Side-chain changes in a minibinder against a Bacillaceae thioredoxin family protein

The binder covers a surface of loops and short helical stretches on its target, a thioredoxin family protein from Bacillaceae.

Target sequence: MREISRHQLIQMLGSQVGVSFIYFYSPFCGTCKLATKMLGVILSDLCPTLQINKCNINGVPDVAQSLKIKSVPLLLILKHGEIVEEIYAFRSIEHLNKILEQY

Starting binder, 90 residues: DNNKKLDFDLLLILKFSEKIPLTPEDLDEDGEEIVKFLSEDFENIEVKREGPRTLRIRMRPKRAINFEPIFAELAERFGISEIDIYFLYN

The two are predicted to dock like this:
């Protein structure tokens, strides 16, 4: 997963074309360790062409407020400039893969 | 901008490292020191014991700032292994 800056995040949120995947996390968050591993397996084994961008929530509290982000880990899916998925409960690799393969 | 006030409360769950021996008194003292540390950048700080090695902190950012260096120092200074973060909006 590619780490993105606050500036890159804002540019991505402003884009009106394409599909973007943004994983919000914190390096201090215990549940984020498992979530990161799950996304790693998906990207290596199931969806190797998928590009997920990761963003440290601690550096973007203003964006968190604008998006009404409740917690991390969070996977956002943007399509044509609109949020189409807000995934807080990763549940399983199968669950995530079923959602991700639609895009 | 730095002048724009953030309008949410943060709820932190702090889990202390299992490698550090802690008594209930140690946890209370650490809680007081943590409040003093956080008071530079946060207001309305409420601390509650959530377990023998866990503190629950509710607070409000004073201004738009990057939380990363603050939470990194908090974790290192007080031997905290995990900080779970929740954003509470009206």
């Amino acid at each position: 997963m590619r780490e993105i800056s606050r500036h890159q995040l804002i540019q991505m949120l402003g884009s009106q074309v394409g599909v973007s995947f943004i994983y919000f996390y914190s390096p201090f968050c215990g549940t984020c360790k498992l979530a990161t591993k799950m996304l790693g397996v998906i990207l290596s084994d199931l969806c190797p062409t998928l590009q997920i961008n990761k963003c440290n929530i601690n550096g973007v509290p203003d964006v968190a407020q604008s998006l009404k982000i409740k917690s991390v880990p969070l996977l956002l899916i943007l399509k044509h400039g609109e949020i189409v998925e807000e995934i807080y409960a990763f549940r399983s690799i199968e669950h995530l893969n079923k959602i991700l393969e639609q895009y | 901008d730095n002048n724009k006030k953030l309008d949410f409360d943060l709820l932190l769950i702090l889990k202390f490292s299992e490698k550090i021996p802690l008594t209930p008194e140690d946890l209370d003292e650490d809680g007081e020191e943590i409040v003093k540390f956080l008071s530079e950048d946060f207001e309305n700080i409420e601390v509650k014991r959530e377990g023998p090695r866990t503190l629950r902190i509710r607070m409000r950012p004073k201004r738009a700032i990057n939380f990363e260096p603050i939470f990194a120092e908090l974790a290192e200074r007080f031997g905290i292994s995990e900080i779970d973060i929740y954003f509470l909006y009206n």

The covered surface comprises the target's P27 to G30 loop, a mostly helical stretch from N56 to Q65, and the K68 to V72 loop. The binder meets it with an N-terminal loop, its second helix, and its fourth strand and tail. All structures and binding effects here are computational estimates that experiments have yet to confirm.

Variant 1. Predicted affinity for the target improves after E68->Q. In the binder's second helix, the glutamate packs against target P27 and F28 and hydrogen bonds to N56 and N58. Glutamine gives up P27 but keeps the rest, so a neutral amide may suit this uncharged patch better than a carboxylate. The change is carried forward.

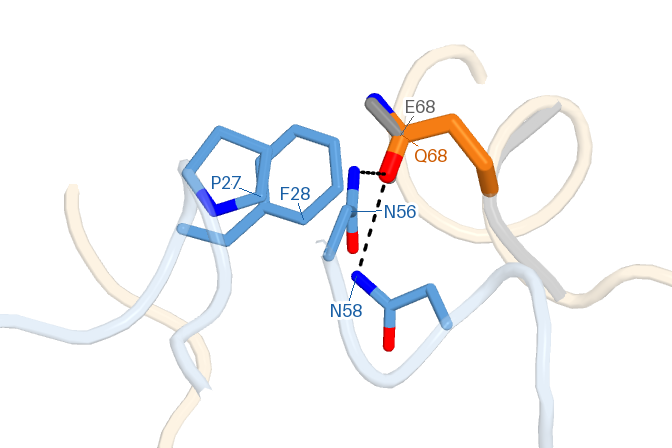
E68->Q beside target P27, F28, N56 and N58, with the old side chain gray, the new one orange and target residues blue. Here and below, any dashes link polar atoms that lie close in one sampled model; the description keeps to bonds found in a majority of the models.

Variant 2. With the best design so far as the baseline, F8->S, F71->N and D84->T together sharply lower predicted affinity. Beforehand, the binder's F8 rests on target Q65, F71 lies against F28 and N58, and D84 hydrogen bonds to the G30 backbone. The variant has no reliable modelled pose. Losing two aromatic rings is a plausible cause, but the three effects cannot be separated.

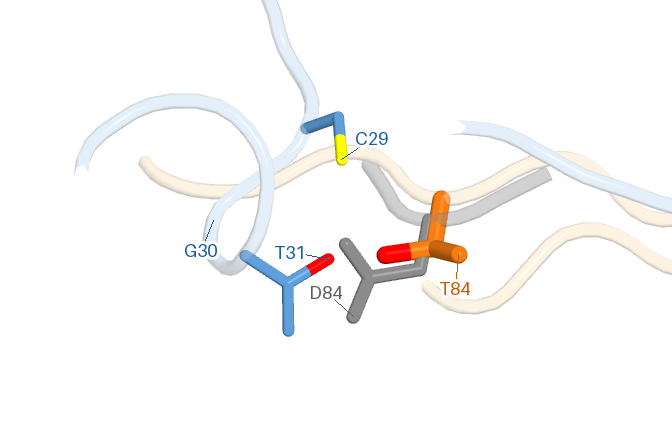
D84->T near target C29, G30 and T31, with the variant laid onto the earlier design's pose.

Variant 3. The F87->A variant is predicted to bind far less strongly than the best design so far. From the fourth strand, the phenylalanine packs against target I57, A64, I69 and K70 and forms a backbone hydrogen bond with K70. With alanine, no convincing complex emerges. A methyl group presumably cannot fill this largely hydrophobic site.

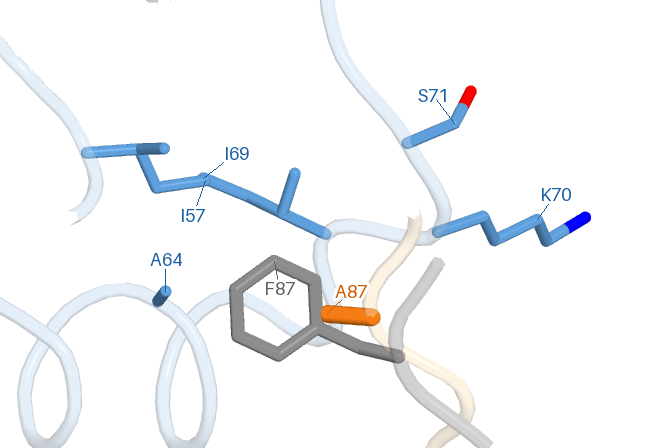
F87->A among target I57, A64, I69, K70 and S71.

Variant 4. The N66->S variant, set against the best design so far, is a roughly equivalent binder in the prediction. In the loop before the second helix, asparagine only grazes target N58 and G59, whereas serine hydrogen bonds to the N58 backbone. The bond brings no clear gain, perhaps because it replaces one to water, and the change is not kept.

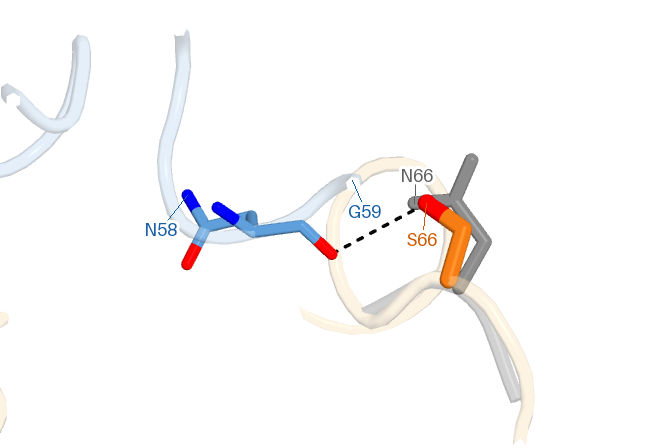
N66->S next to target N58 and G59.

Variant 5. Computed affinity is essentially unchanged after A72->L and I85->M. Leucine packs on target F28 from the second helix, as alanine does. In the fourth strand, methionine adds target I57 to isoleucine's glancing contacts with N58, K70, S71 and V72. Neither side chain finds substantial new contact, and neither is retained.

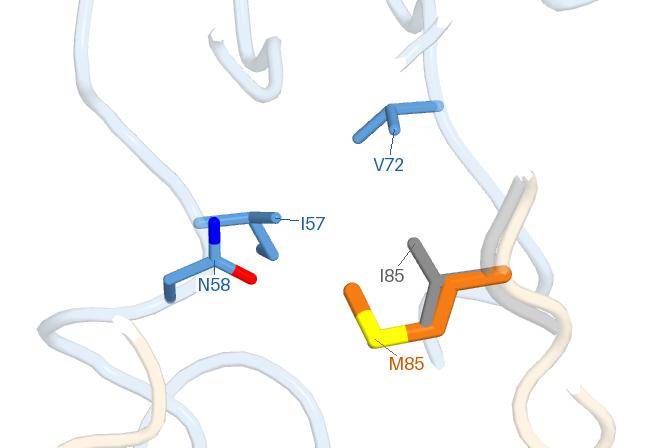
I85->M near target I57, N58 and V72.

Variant 6. Relative to the best design so far, S81->G keeps predicted affinity near baseline. Both serine and glycine at this fourth-strand position only brush target F28, so the hydroxyl appears to contribute little. Serine stays.

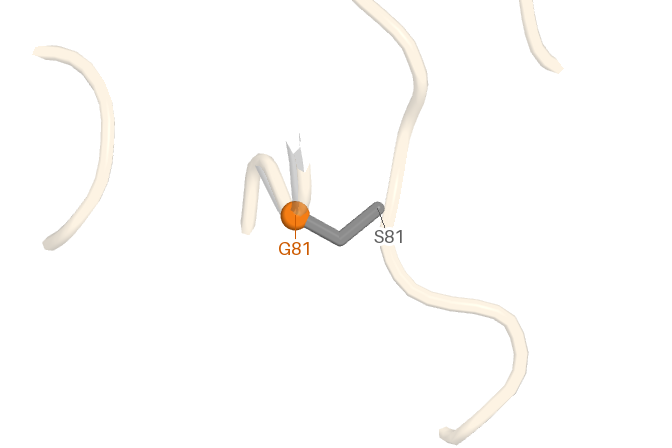
S81->G, with no target residue close enough to be drawn.

Variant 7. The variant combining E25->K, A64->N and N66->S is predicted to bind more strongly than the best design so far. Binder position 25, in the first helix, has no steady target contact either way. At loop position 64, asparagine packs on and hydrogen bonds to target D62, where alanine has no lasting contact. S66 again bonds to the target's N58 backbone. Since N66->S alone has little effect, the amide meeting D62 is a likely contributor, though it is not tested alone. All three changes are carried forward.

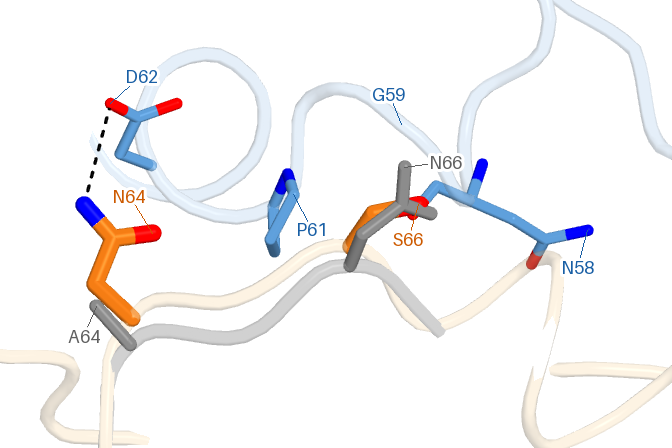
N66->S and A64->N beside target N58, G59, P61 and D62.

Variant 8. The S66->Q and F87->L variant is a weaker predicted binder than the best design so far. Glutamine trades serine's bond to the target N58 backbone for packing and a bond at G59. Leucine keeps the backbone bond and packing with target K70 but loses I57, A64 and I69. Elsewhere, binder Q68 gains contact with target N58, while binder N64 loses D62. Incomplete filling of the phenylalanine site would fit the alanine result, although either change could be responsible.

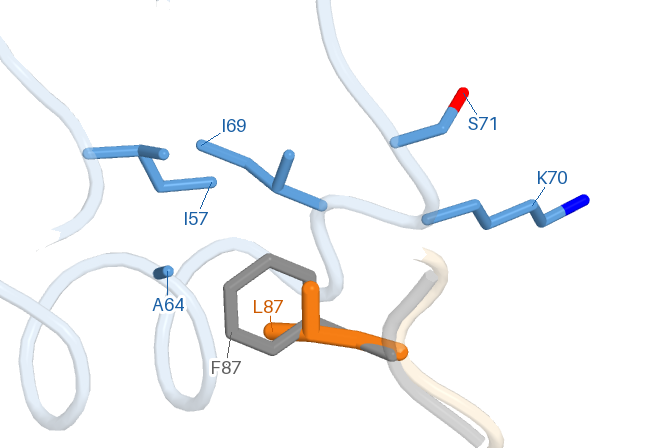
F87->L among target I57, A64, I69, K70 and S71.

Variant 9. Predicted affinity after K36->E and S66->D stays about the same. Binder position 36, in the first helix, makes no steady target contact with either charge. Aspartate loses serine's bond to the target N58 backbone and merely skims N58 and G59, again suggesting that this bond matters little. Neither change is kept.

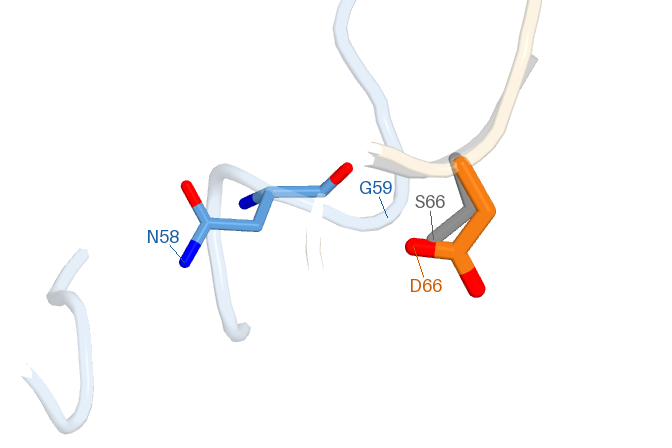
S66->D next to target N58 and G59.

Variant 10. Against the best design so far, D7->S with Y89->Q lowers computed affinity. In the N-terminal loop, serine keeps the backbone hydrogen bond to target Q65 and adds another bond to it. In the tail, tyrosine bonds to the backbones of target A64 and I69 and packs on Q65, K68 and I69. Glutamine bonds to the A64 and Q65 backbones but packs only on Q65. The lost ring packing may outweigh the new polar contacts.

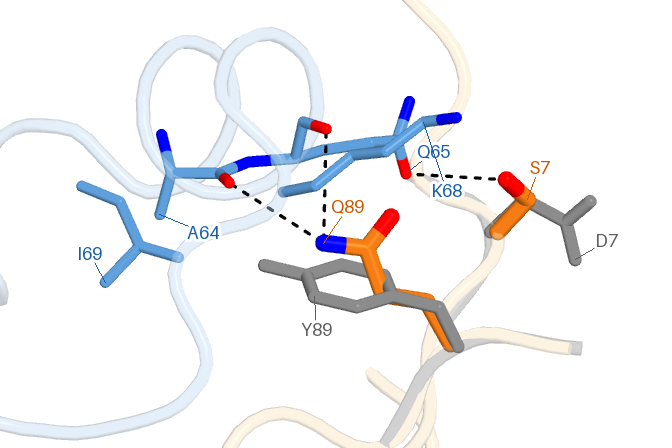
Y89->Q and D7->S near target A64, Q65, K68 and I69.

Variant 11. The Y86->F variant is expected to bind about as strongly as the best design so far. Either ring packs on target S71 from the fourth strand, so the hydroxyl seems dispensable. Tyrosine stays.

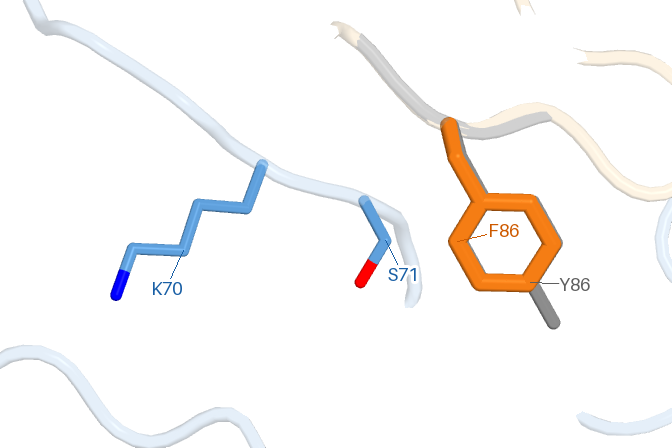
Y86->F beside target K70 and S71.

Variant 12. With K5->Y, N64->D and F87->L, the design is a much weaker predicted binder than the best so far. The changes affect the binder's K5, whose backbone bonds to target Q65, its N64, which engages target D62, and its F87 in the hydrophobic site. No trustworthy pose results. Aspartate could repel D62 and compound the poorer fit of leucine, but the individual costs are unknown.

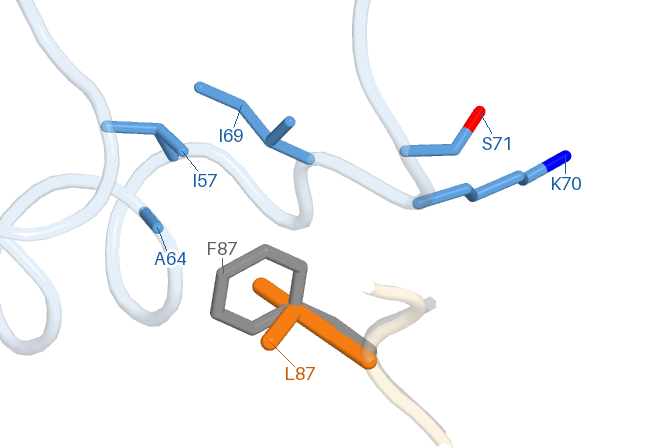
F87->L among target I57, A64, I69, K70 and S71, with the variant laid onto the earlier design's pose.

Variant 13. Computed affinity improves after K4->I and D7->Y, both in the N-terminal loop. Lysine has no steady target contact, whereas isoleucine packs against target D62. Tyrosine keeps the backbone bond to target Q65 that aspartate makes. The added packing may explain the gain, though neither change is isolated. Both are carried forward.

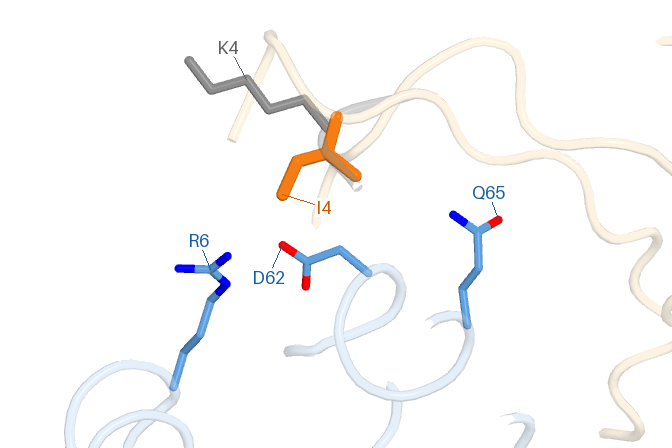
K4->I near target R6, D62 and Q65.

Variant 14. Measured against the best design so far in the model, I4->R, E82->F and I83->S greatly lower affinity. Before the changes, binder I4 packs on target D62, E82 rests on G30, and I83 both packs on F28 and pairs with its backbone. Afterwards the binder cannot be placed with confidence. Serine may weaken the strand's hydrophobic contact with F28, but the other changes could also contribute.

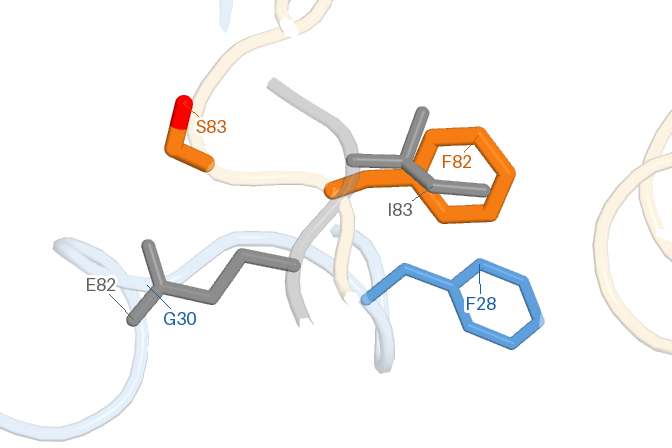
E82->F and I83->S beside target F28 and G30, with the variant laid onto the earlier design's pose.

Variant 15. The variant with F67->V and Y89->I is predicted to bind far less strongly than the best design so far. In the second helix, F67 packs on target N58 and P61 and forms a backbone bond with N58, while the binder's Y89 lies along target Q65, K68 and I69. The new pose is too uncertain to interpret. The smaller branched side chains probably cover less surface, and isoleucine has no hydroxyl for hydrogen bonding.

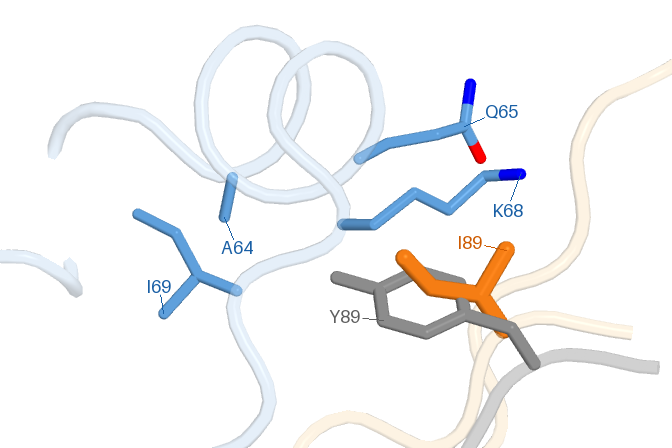
Y89->I near target A64, Q65, K68 and I69, with the variant laid onto the earlier design's pose.

Variant 16. The L6->P and D84->H variant is a far weaker computed binder than the best design so far. Leucine packs on target P61 and D62, but proline only grazes Q65. Histidine loses aspartate's bond to the target G30 backbone. Binder I4, K5 and F8 also lose their respective contacts with target D62, Q65 and P61. This suggests that proline displaces the N-terminal loop, although the lost strand bond may share the cost.

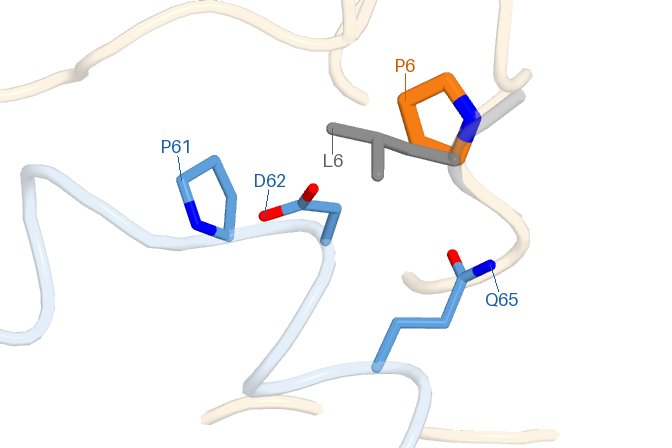
L6->P beside target P61, D62 and Q65.

Variant 17. Predicted affinity is about unchanged after Y7->D and Q68->N. Aspartate keeps the backbone bond to target Q65. Asparagine preserves glutamine's packing on target F28 and its bonds to N56 and N58, and adds packing on N58, while binder F8 loses target P61. Unless the effects cancel, position 7 works mainly through its backbone and position 68 accepts either amide. Neither change is kept.

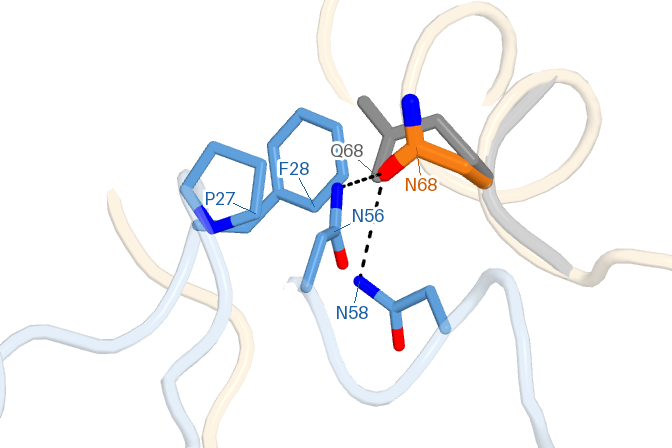
Q68->N beside target P27, F28, N56 and N58.

The best design overall is variant 13, which carries K4->I, D7->Y, E25->K, A64->N, N66->S and E68->Q. It is predicted to bind far more strongly than the starting design, and its interface is modelled with confidence.

Final sequence: DNNIKLYFDLLLILKFSEKIPLTPKDLDEDGEEIVKFLSEDFENIEVKREGPRTLRIRMRPKRNISFQPIFAELAERFGISEIDIYFLYN

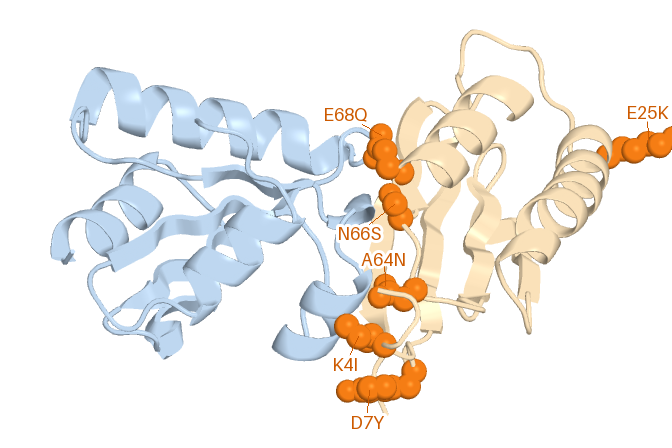
The whole final complex, with the target pale blue, the binder pale orange and side chains that differ from the start as orange spheres.

For this target, the predictions favor phenylalanine at binder position 87, against target I57, A64 and I69, and a neutral amide at 68, bonding to target N56 and N58. These two preferences have support from single changes. Combined changes suggest keeping aromatic residues at binder positions 8, 67, 71 and 89, hydrophobic residues at 4, 6 and 83, asparagine at 64 facing target D62, and aspartate at 84 for the target G30 backbone. Binder positions 7, 66, 72, 81, 85 and 86 appear to tolerate some variation, and an extra hydrogen bond alone need not help. The predictions argue against shrinking the interface aromatics and, less directly, against proline at binder position 6 or an acid at 64.